# Antibody Fv design against DNA phosphorothioation-associated protein 4

Target, from Gammaproteobacteria: MSDVQADSVNWRTIGVKRERNHDALIARLSADNKSIFQYLKDLMVFAAMVGYSRGERREVEGDTVEIILETYATDEKDGFIYLLGLLEHRDGHILKDQNLRKCVEVFEGYCNAGLYIIEGWLDDNPGDPSGIETLLHNIYSEMIENESSDETSNEEIEIEV

Starting Fv, numbered sequentially along each chain: VH: EVQLVESGGGLVQPGGSLRLSCAASGFTISKYSMDWVRQAPGKGLEWVADVFDYRKLPIYNQRFKGRFTLSVDRSKNTLYLQMNSLRAEDTAVYYCARMGDDHPFMAYWGQGTLVTVSS VL: DIQMTQSPSSLSASVGDRVTITCKASQDIYIFVAWYQQKPGKAPKLLIYSASNLQTGVPSRFSGSGSGTDFTLTISSLQPEDFATYYCQQIRYNPLTFGQGTKVEIK

The predicted pose of the binder on its target:
């Protein structure tokens, strides 16, 4: 009964890691129900999309903390993790349980890069204590850059604030 | 308001079959991991199986492979444990449990249903 | 399978005593440990999850610590209602496994 298979890790405990050096950002943006992000996993998904939008990945290193994958799944946000894994690996087999760690690693990398980018946005605008104006401004800027292929001068861009 | 109610236990002869039910209320059963855990009289706890019906991923303790099967009836919000080829050592109280709201540990438990396998 | 070994198997203590129960995993399970309290004829009750987090509604005299292979449940000031059997559990690897239990008796 001591024969534990190496690939028998409980999927419920596969963690989505972040570096602890982001703790101040997290406390600022998702500490309570008055924060921009009611749940930390929402901030993590947002950060991953920021990193992906810029094409930036950054390996998670050093002292880390995790949110488990199952927590994302309970409100159906795990799909973002699977999508980024598919976009990176271009292989549907990445979604099998034995490969889920690889999907999570892709998401972690984009998320980590995104967290550093968001920290930079906030550091550049210290007059916005809640961070909401800063985030809205930079989201708008990302949208403009991503749509530049159509020379956005003639298209309407709707921003909700 | 999360509640789990097990039923279907009873006396059965060795080699027989029994289907346990876990009726869930206060949440949608398909959105949370659900577990069966058993406890033989005077003994410790033993994990039987779990399922996260959203992912369609039943996982069984290998000790019970081939004899026990999980299923979920979403319309009745009920988890089932089909037990076949029962043996005396399967005599136990069987508990249904649900994961915590934001963690994978068994935070909500039913009161259990007793299965006695005796010749 | 991951073996979870609890120490001691049983203990007796007086109201107000500090009680410490340990659990050792046969291999590294990081923080994926829970502690349960079970009273006779009742279902287990989750006390501590992820090694050190107090479950909602559990008195603050209960605490947990550890990571890797060595874990501890502490009751800082034992109360009469704490007479029970305590189980640790790992969930890092399948199959999920429990310790053998520690029976706490009040003198």
């Amino acid at each position: 009964m001591s024969d534990v298979q190496a690939d028998s890790v409980n999927w419920r405990t596969i963690g989505v890691k972040r570096e602890r050096n982001h703790d101040a950002l997290i406390a600022r943006l998702s500490a309570d129900n008055k924060s921009i992000f009611q749940y930390l996993k929402d901030l993590m998904v947002f950060a991953a999309m920021v990193g992906y939008s810029r094409g930036e990945r950054r390996e998670v290193e050093g002292d880390t903390v995790e949110i488990i994958l199952e927590t994302y799944a309970t409100d159906e946000k795990d799909g973002f993790i699977y999508l980024l894994g598919l976009l990176e690996h271009r292989d549907g087999h990445i979604l099998k349980d034995q490969n889920l760690r690889k999907c999570v690693e892709v998401f972690e990398g984009y998320c980590n890069a995104g967290l550093y980018i968001i920290e930079g946005w906030l550091d550049d605008n210290p007059g916005d204590p809640s961070g909401i104006e800063t985030l809205l401004h930079n989201i708008y800027s990302e949208m403009i850059e991503n749509e530049s292929s159509d020379e956005t001068s003639n298209e309407e861009i709707e921003i909700e604030v | 308001e999360v509640q789990l109610v097990e039923s279907g236990g009873g006396l059965v002869q060795p080699g027989g079959s029994l289907r346990l039910s876990c009726a869930a209320s206060g949440f949608t059963i398909s959105k949370y991991s659900m577990d069966w855990v058993r406890q033989a009289p005077g003994k410790g706890l033993e994990w039987v199986a779990d399922v996260f019906d959203y992912r369609k991923l039943p996982i069984y303790n290998q000790r019970f492979k081939g004899r026990f099967t999980l299923s979920v009836d979403r319309s009745k919000n009920t988890l089932y444990l089909q037990m076949n080829s029962l043996r005396a050592e399967d005599t136990a109280v069987y508990y249904c449990a649900r994961m915590g709201d934001d963690h994978p540990f068994m935070a909500y438990w039913g009161q259990g249903t007793l299965v006695t396998v005796s010749s | 399978d991951i073996q979870m070994t609890q120490s001691p198997s049983s203990l007796s203590a007086s109201v107000g005593d500090r009680v410490t129960i340990t659990c050792k995993a046969s291999q590294d399970i990081y923080i994926f440990v829970a502690w349960y309290q079970q009273k006779p004829g009742k279902a287990p009750k989750l006390l501590i999850y992820s090694a050190s987090n107090l479950q909602t509604g559990v008195p603050s005299r209960f605490s947990g610590s550890g990571s890797g292979t060595d874990f501890t449940l502490t009751i800082s000031s034992l109360q009469p209602e704490d007479f029970a059997t305590y189980y640790c559990q790992q969930i890092r690897y399948n199959p999920l496994t429990f310790g053998q239990g520690t029976k706490v008796e009040i003198k």

All structures here are computer models, and their effects on binding are predicted rather than measured.

## Loops facing target Asn10, Arg12 and Thr13

The first variant combines L:Y93F and L:L96H (H: and L: mark the heavy and light chains; unprefixed residues are the target's). In CDR-L3, L:Tyr93 rests on Val9, and L:Leu96 grazes Asn10 and Arg12. Predicted affinity is similar to that of the reference, the best design so far, which stays unchanged. L:Phe93 covers Ser8 and Val9, and L:His96 hydrogen-bonds to Asn10, but losing the bond from L:Arg92 to Thr13 may offset this.

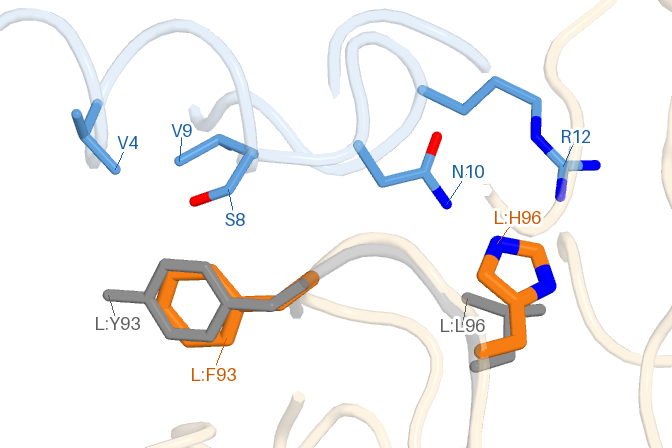
L:Y93F and L:L96H near Ser8, Val9, Asn10 and Arg12, with old side chains gray, new ones orange and target residues blue. The close-ups each come from a single predicted structure, whose polar contacts are dashed; some don't hold up in repeat predictions, and the text doesn't count them.

H:S33T changes a CDR-H1 serine that lies against Arg12 and hydrogen-bonds to Glu70. Per the model, binding moves neither up nor down, and the reference stands. Threonine retains the hydroxyl and the same contacts.

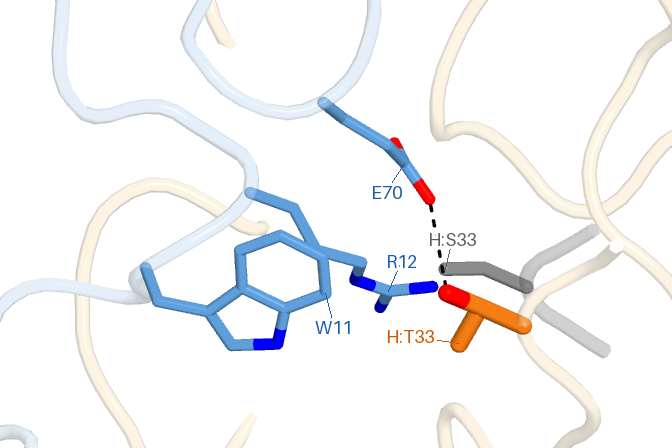
H:S33T with Trp11, Arg12 and Glu70.

L:F32L replaces the CDR-L1 ring that sits on Thr13. The predicted bond with the target is far weaker than in the reference, and the variant is dropped. The model cannot place it reliably, suggesting that the broad aromatic face provides support that leucine cannot.

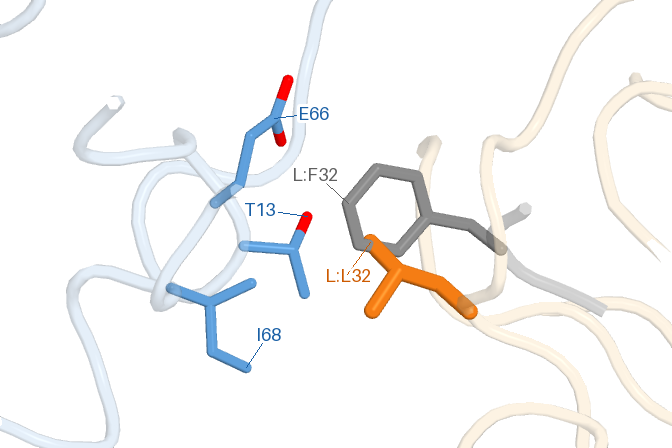
L:F32L with Thr13, Glu66 and Ile68.

## CDR-H2 and the light-chain contacts

H:L57K alters a CDR-H2 leucine that only brushes Asp97. In the model it looks like a better binder, and it becomes the reference. The lysine also makes little contact, and L:Arg92 loses its hydrogen bond to Thr13. Longer-range attraction to the acidic Asp97 may explain the gain.

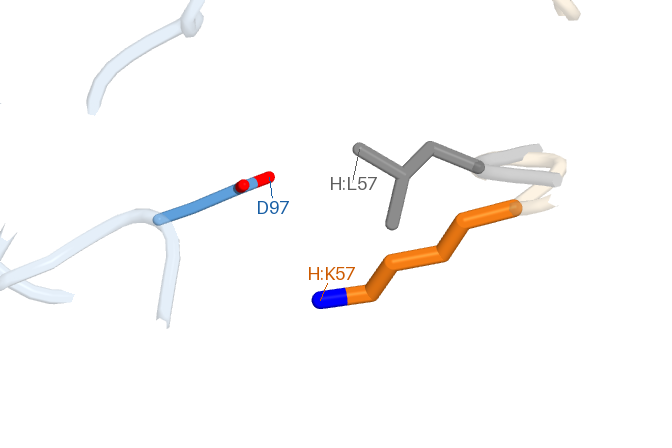
H:L57K beside Asp97.

L:N94L changes a residue that leans on Asn10 and forms a backbone-to-backbone hydrogen bond with Ser8. Predicted affinity is similar, so the asparagine stays. Leucine preserves these contacts, which apparently do not need the side-chain amide.

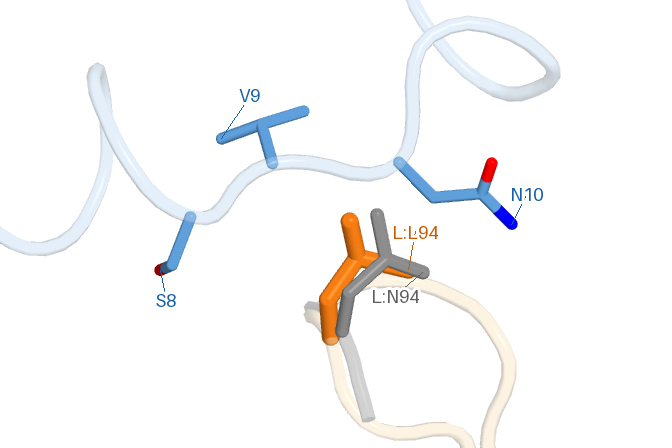
L:N94L with Ser8, Val9 and Asn10.

H:D50R and L:I91L come together. H:Asp50 forms a salt bridge with Arg12, while L:Ile91 touches Thr13 and bonds to Asn10 through its backbone. Modelled binding falls sharply, and neither is kept. No reliable complex emerges. Putting a positive charge where Arg12 had an acidic partner is the likelier cause, though neither substitution is tested alone.

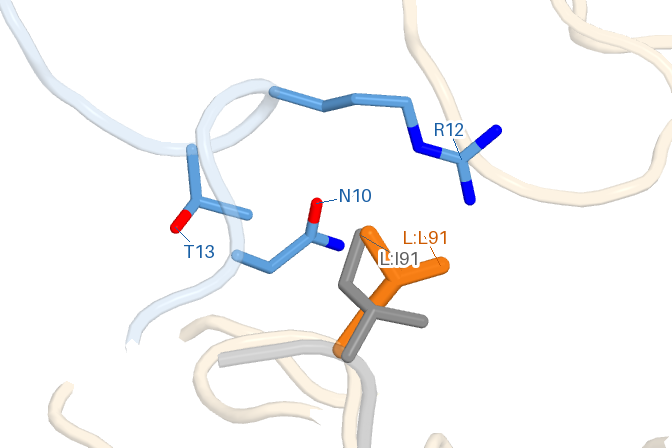
L:I91L, laid onto the reference pose, with Asn10, Arg12 and Thr13.

H:S33W with L:Y93T replaces the serine beside Arg12 and Glu70 and the tyrosine covering Ser8 and Val9. The predicted interaction is weaker than in the reference, which stands. H:Trp33 presses on Arg12 and Glu70 without the hydrogen bond, and L:Thr93 only skims Asn10. The antibody shifts, separating H:Phe52 from Trp11 and H:Arg55 from Asp97. Added bulk at H:33, lost coverage at L:93, or both could be responsible.

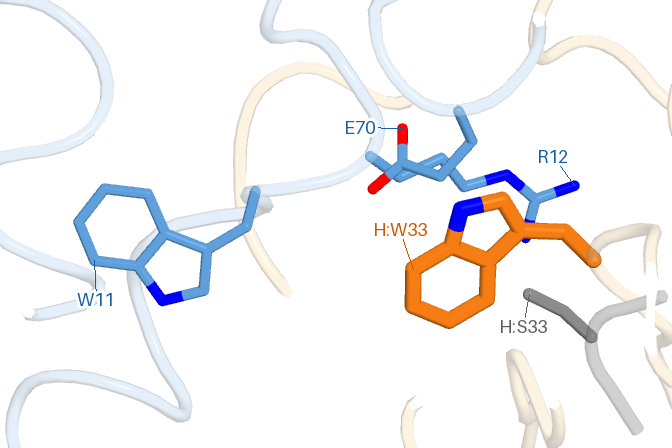
H:S33W with Trp11, Arg12 and Glu70.

L:F32M with L:Y93R removes the rings lying on Thr13 and on Ser8 and Val9. The variant looks like a far worse binder in the model and is discarded. As with L:F32L, there is no trustworthy pose, so losing L:Phe32 may be enough, whatever the arginine contributes.

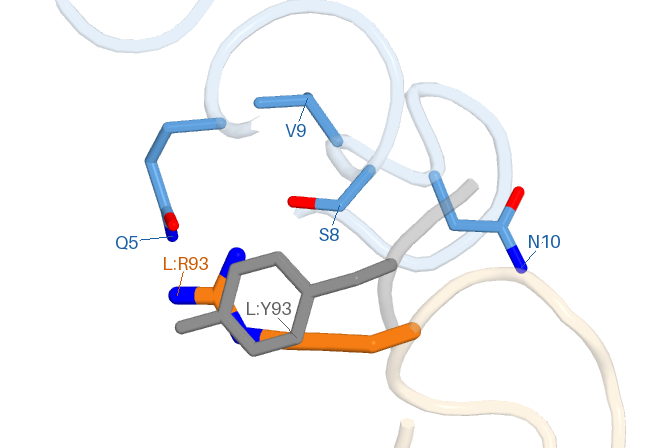
L:Y93R with Gln5, Ser8, Val9 and Asn10.

## Around target Glu76, Arg12 and Ser8

H:S33T returns with H:Y54R. The serine contacts Arg12 and Glu70, while H:Tyr54 in CDR-H2 lies against Glu76 and hydrogen-bonds to Asp78. Predicted affinity is higher, and both substitutions enter the reference. H:Arg54 forms a salt bridge with Glu76 and bonds to the Thr74 backbone, although H:Asp35 loses its bridge to Arg12. Since H:S33T alone was neutral earlier, the arginine's fit to this acidic patch probably drives the gain.

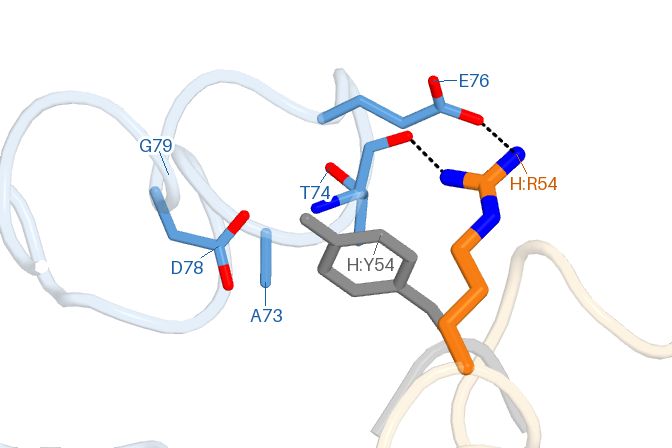
H:Y54R with Thr74, Glu76 and Asp78.

L:L96K replaces the leucine at the fringe of Asn10 and Arg12. Per the model, binding moves steeply downward, and the variant is rejected. The lysine puts a positive charge near Arg12, which loses its hydrogen bond to the H:Pro104 backbone. Repulsion is the likely reason; the mostly uncharged histidine was tolerated here.

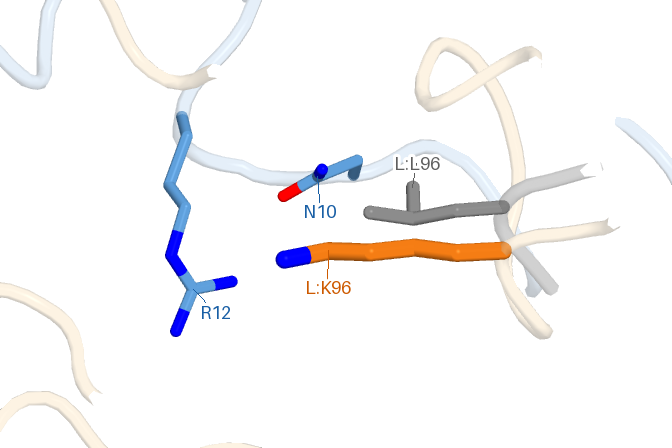
L:L96K with Asn10 and Arg12.

L:N94R revisits the asparagine next to Ser8 and Asn10. The computed bond with the target is weaker, so the reference holds. Arginine keeps the Ser8 backbone bond, reaches the Asp7 backbone and forms a salt bridge with Asp97. However, its packing on Asn10 goes, as do the contacts of H:Phe52 with Thr74 and L:Arg92 with the Thr13 backbone. These losses may outweigh the new bridge.

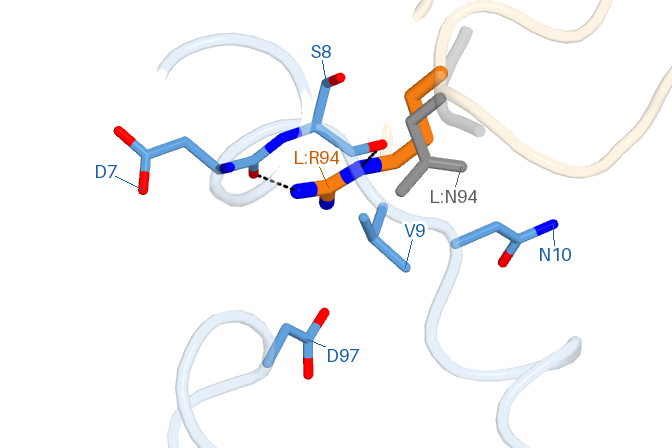
L:N94R with Asp7, Ser8, Asn10 and Asp97.

H:T33E with L:N94E puts acids in place of the threonine bonded to Glu70 and the asparagine by Ser8 and Asn10. The model sees a worse binder, and neither is adopted. H:Glu33 pairs with Arg12 but sits close to the like-charged Glu70, while L:Glu94 keeps the old contacts. Trading the Glu70 hydrogen bond for repulsion is a plausible cause, though the pair leaves this unproven.

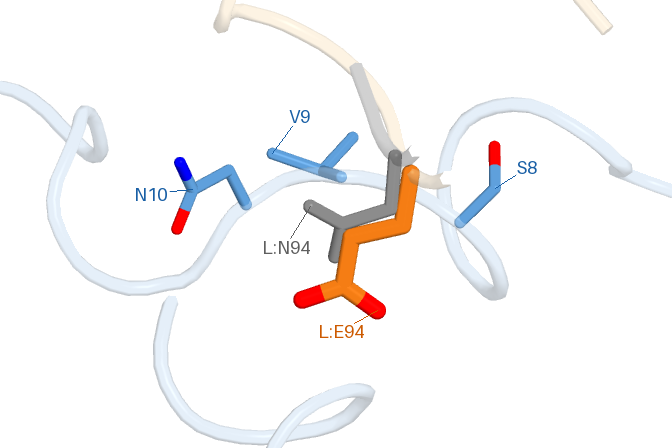
L:N94E with Ser8, Val9 and Asn10.

## Around target Glu66, Trp11 and Asn10

L:Y30K changes a CDR-L1 tyrosine that scarcely reaches Glu66. Predicted affinity is higher, making this the reference. The lysine forms a salt bridge with Glu66, probably turning a marginal contact into a useful one. Asn10 meanwhile swaps its hydrogen-bond partner from L:Ile91 to L:Asn94.

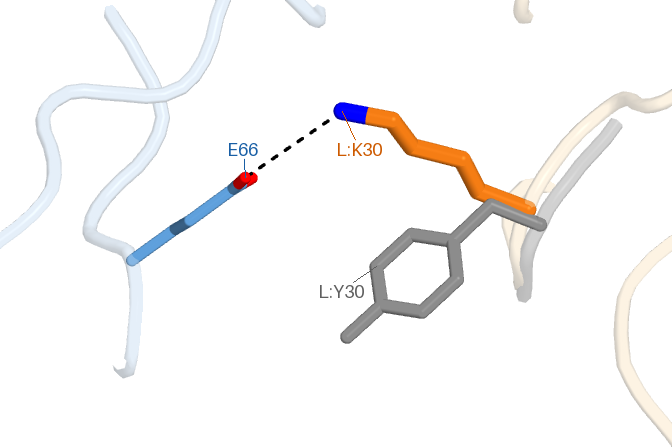
L:Y30K beside Glu66.

H:F52L is paired with L:L96H. H:Phe52 in CDR-H2 rests on Trp11 and Ala73, and L:Leu96 lies loosely by Asn10 and Arg12. Modelled binding moves upward, and both are carried forward. H:Leu52 fits against Trp11, Ala73 and Thr74. L:His96 hydrogen-bonds to Asn10, which regains L:Ile91 and releases L:Asn94. Better packing, the histidine's bond, or both may help; neither substitution is isolated.

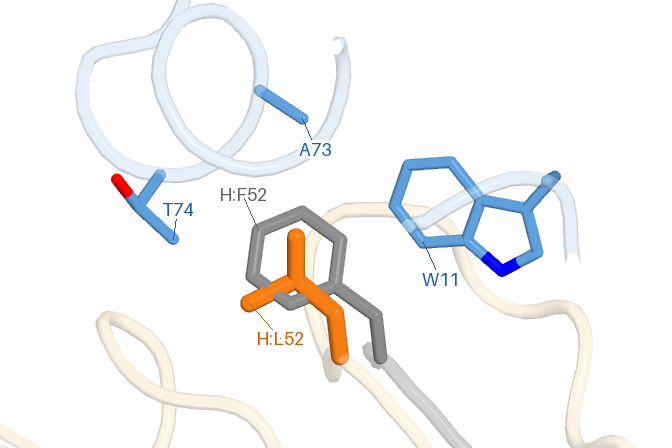
H:F52L with Trp11, Ala73 and Thr74.

H:R54P with L:Y93F replaces the arginine bridging to Glu76 and the tyrosine on Ser8 and Val9. The predicted interaction is weaker than in the reference, which is retained. L:Phe93 extends its contact to Gln5, but H:Pro54 makes no lasting contact. H:Arg55 and H:Lys57, both bridged to Asp97 in the reference, let go. Proline is the likelier culprit, since it removes a charge and may bend the loop, whereas L:Y93F was tolerated earlier.

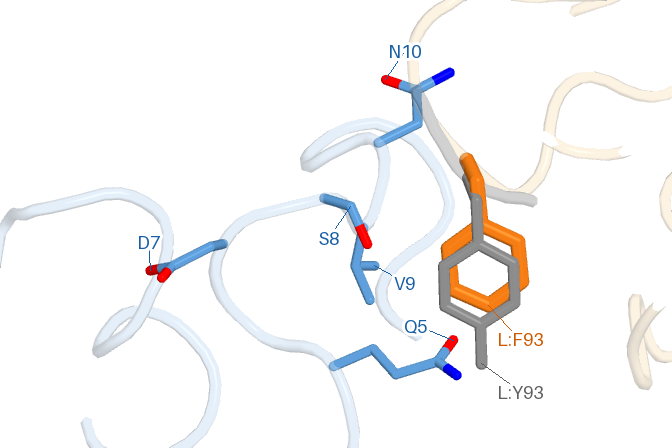
L:Y93F with Gln5, Ser8 and Val9.

H:D50P with H:L52F changes the acid paired with Arg12 and the leucine on Trp11, Ala73 and Thr74. The variant looks like a far worse binder in the model and is set aside. H:Pro50 hardly meets Arg12, and H:Phe52 has no stable contact. Arg12 picks up H:Asp53 and H:Thr33 but loses H:Pro104. Phenylalanine sat well here in earlier references, which points toward the loss of H:Asp50.

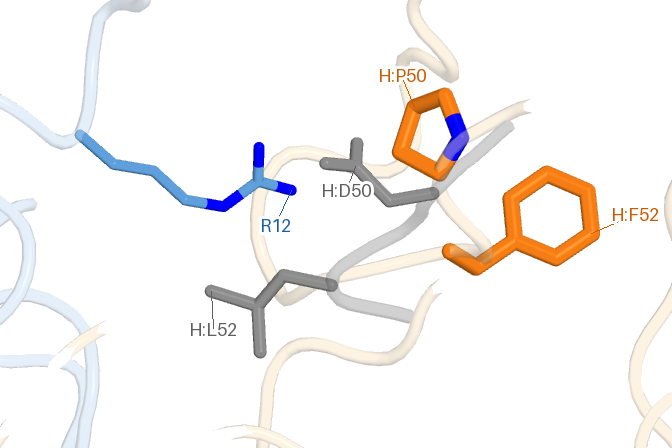
H:D50P and H:L52F near Arg12, with the reference binder laid onto the variant's pose.

H:L52V with L:N94Y alters that same leucine and the asparagine by Ser8 and Asn10. Predicted affinity is much lower, leaving the reference unchanged. The shorter valine reaches only Trp11, and H:Arg54 loses its bridge to Glu76. L:Tyr94 hydrogen-bonds to Asn10, while L:His96 stops doing so. Poorer packing at H:52 and crowding around Asn10 could each contribute.

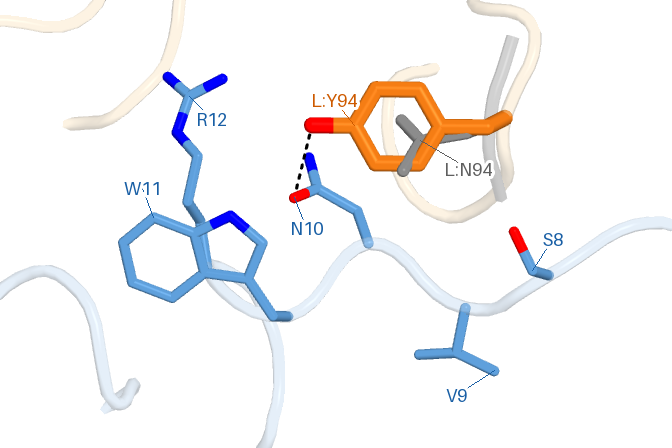
L:N94Y with Ser8, Val9, Asn10 and Arg12.

## What the target wants from a binder

The best design carries H:S33T, H:F52L, H:Y54R, H:L57K, L:Y30K and L:L96H. Its modelled interface is confident, and it is predicted to bind far better than the starting Fv.

Final sequences: VH: EVQLVESGGGLVQPGGSLRLSCAASGFTISKYTMDWVRQAPGKGLEWVADVLDRRKKPIYNQRFKGRFTLSVDRSKNTLYLQMNSLRAEDTAVYYCARMGDDHPFMAYWGQGTLVTVSS VL: DIQMTQSPSSLSASVGDRVTITCKASQDIKIFVAWYQQKPGKAPKLLIYSASNLQTGVPSRFSGSGSGTDFTLTISSLQPEDFATYYCQQIRYNPHTFGQGTKVEIK

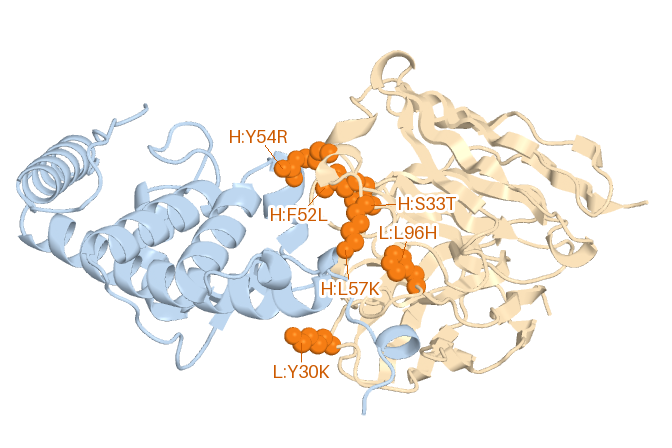
The final complex, with the target pale blue, the binder pale orange and side chains that differ from the start as orange spheres.

The predictions favor positive charges facing the target's acids: L:Lys30 at Glu66, H:Arg54 at Glu76, and H:Arg55 and H:Lys57 at Asp97. Arg12 calls for an acid at H:50, supported by the H:Pro104 backbone. Next to it, H:33 suits a small hydroxyl side chain that can bond to Glu70.

They also favor an aromatic ring at L:32 over Thr13 and Ile68, another at L:93 over Ser8 and Val9, and a hydrophobic residue such as leucine at H:52, spanning Trp11, Ala73 and Thr74. CDR-L3 holds Ser8 and Asn10 largely through the backbone of L:91, L:92 and L:94. Asparagine or leucine serves at L:94, and histidine at L:96 offers Asn10 a further hydrogen bond.

The clearest things to avoid in these models are losing the L:32 ring, lysine at L:96 and arginine at L:94. Evidence from paired substitutions also argues against replacing H:Asp50, bulk or acid at H:33, proline at H:54, and valine at H:52 together with tyrosine at L:94. A new salt bridge appears to help only when the surrounding fit largely survives.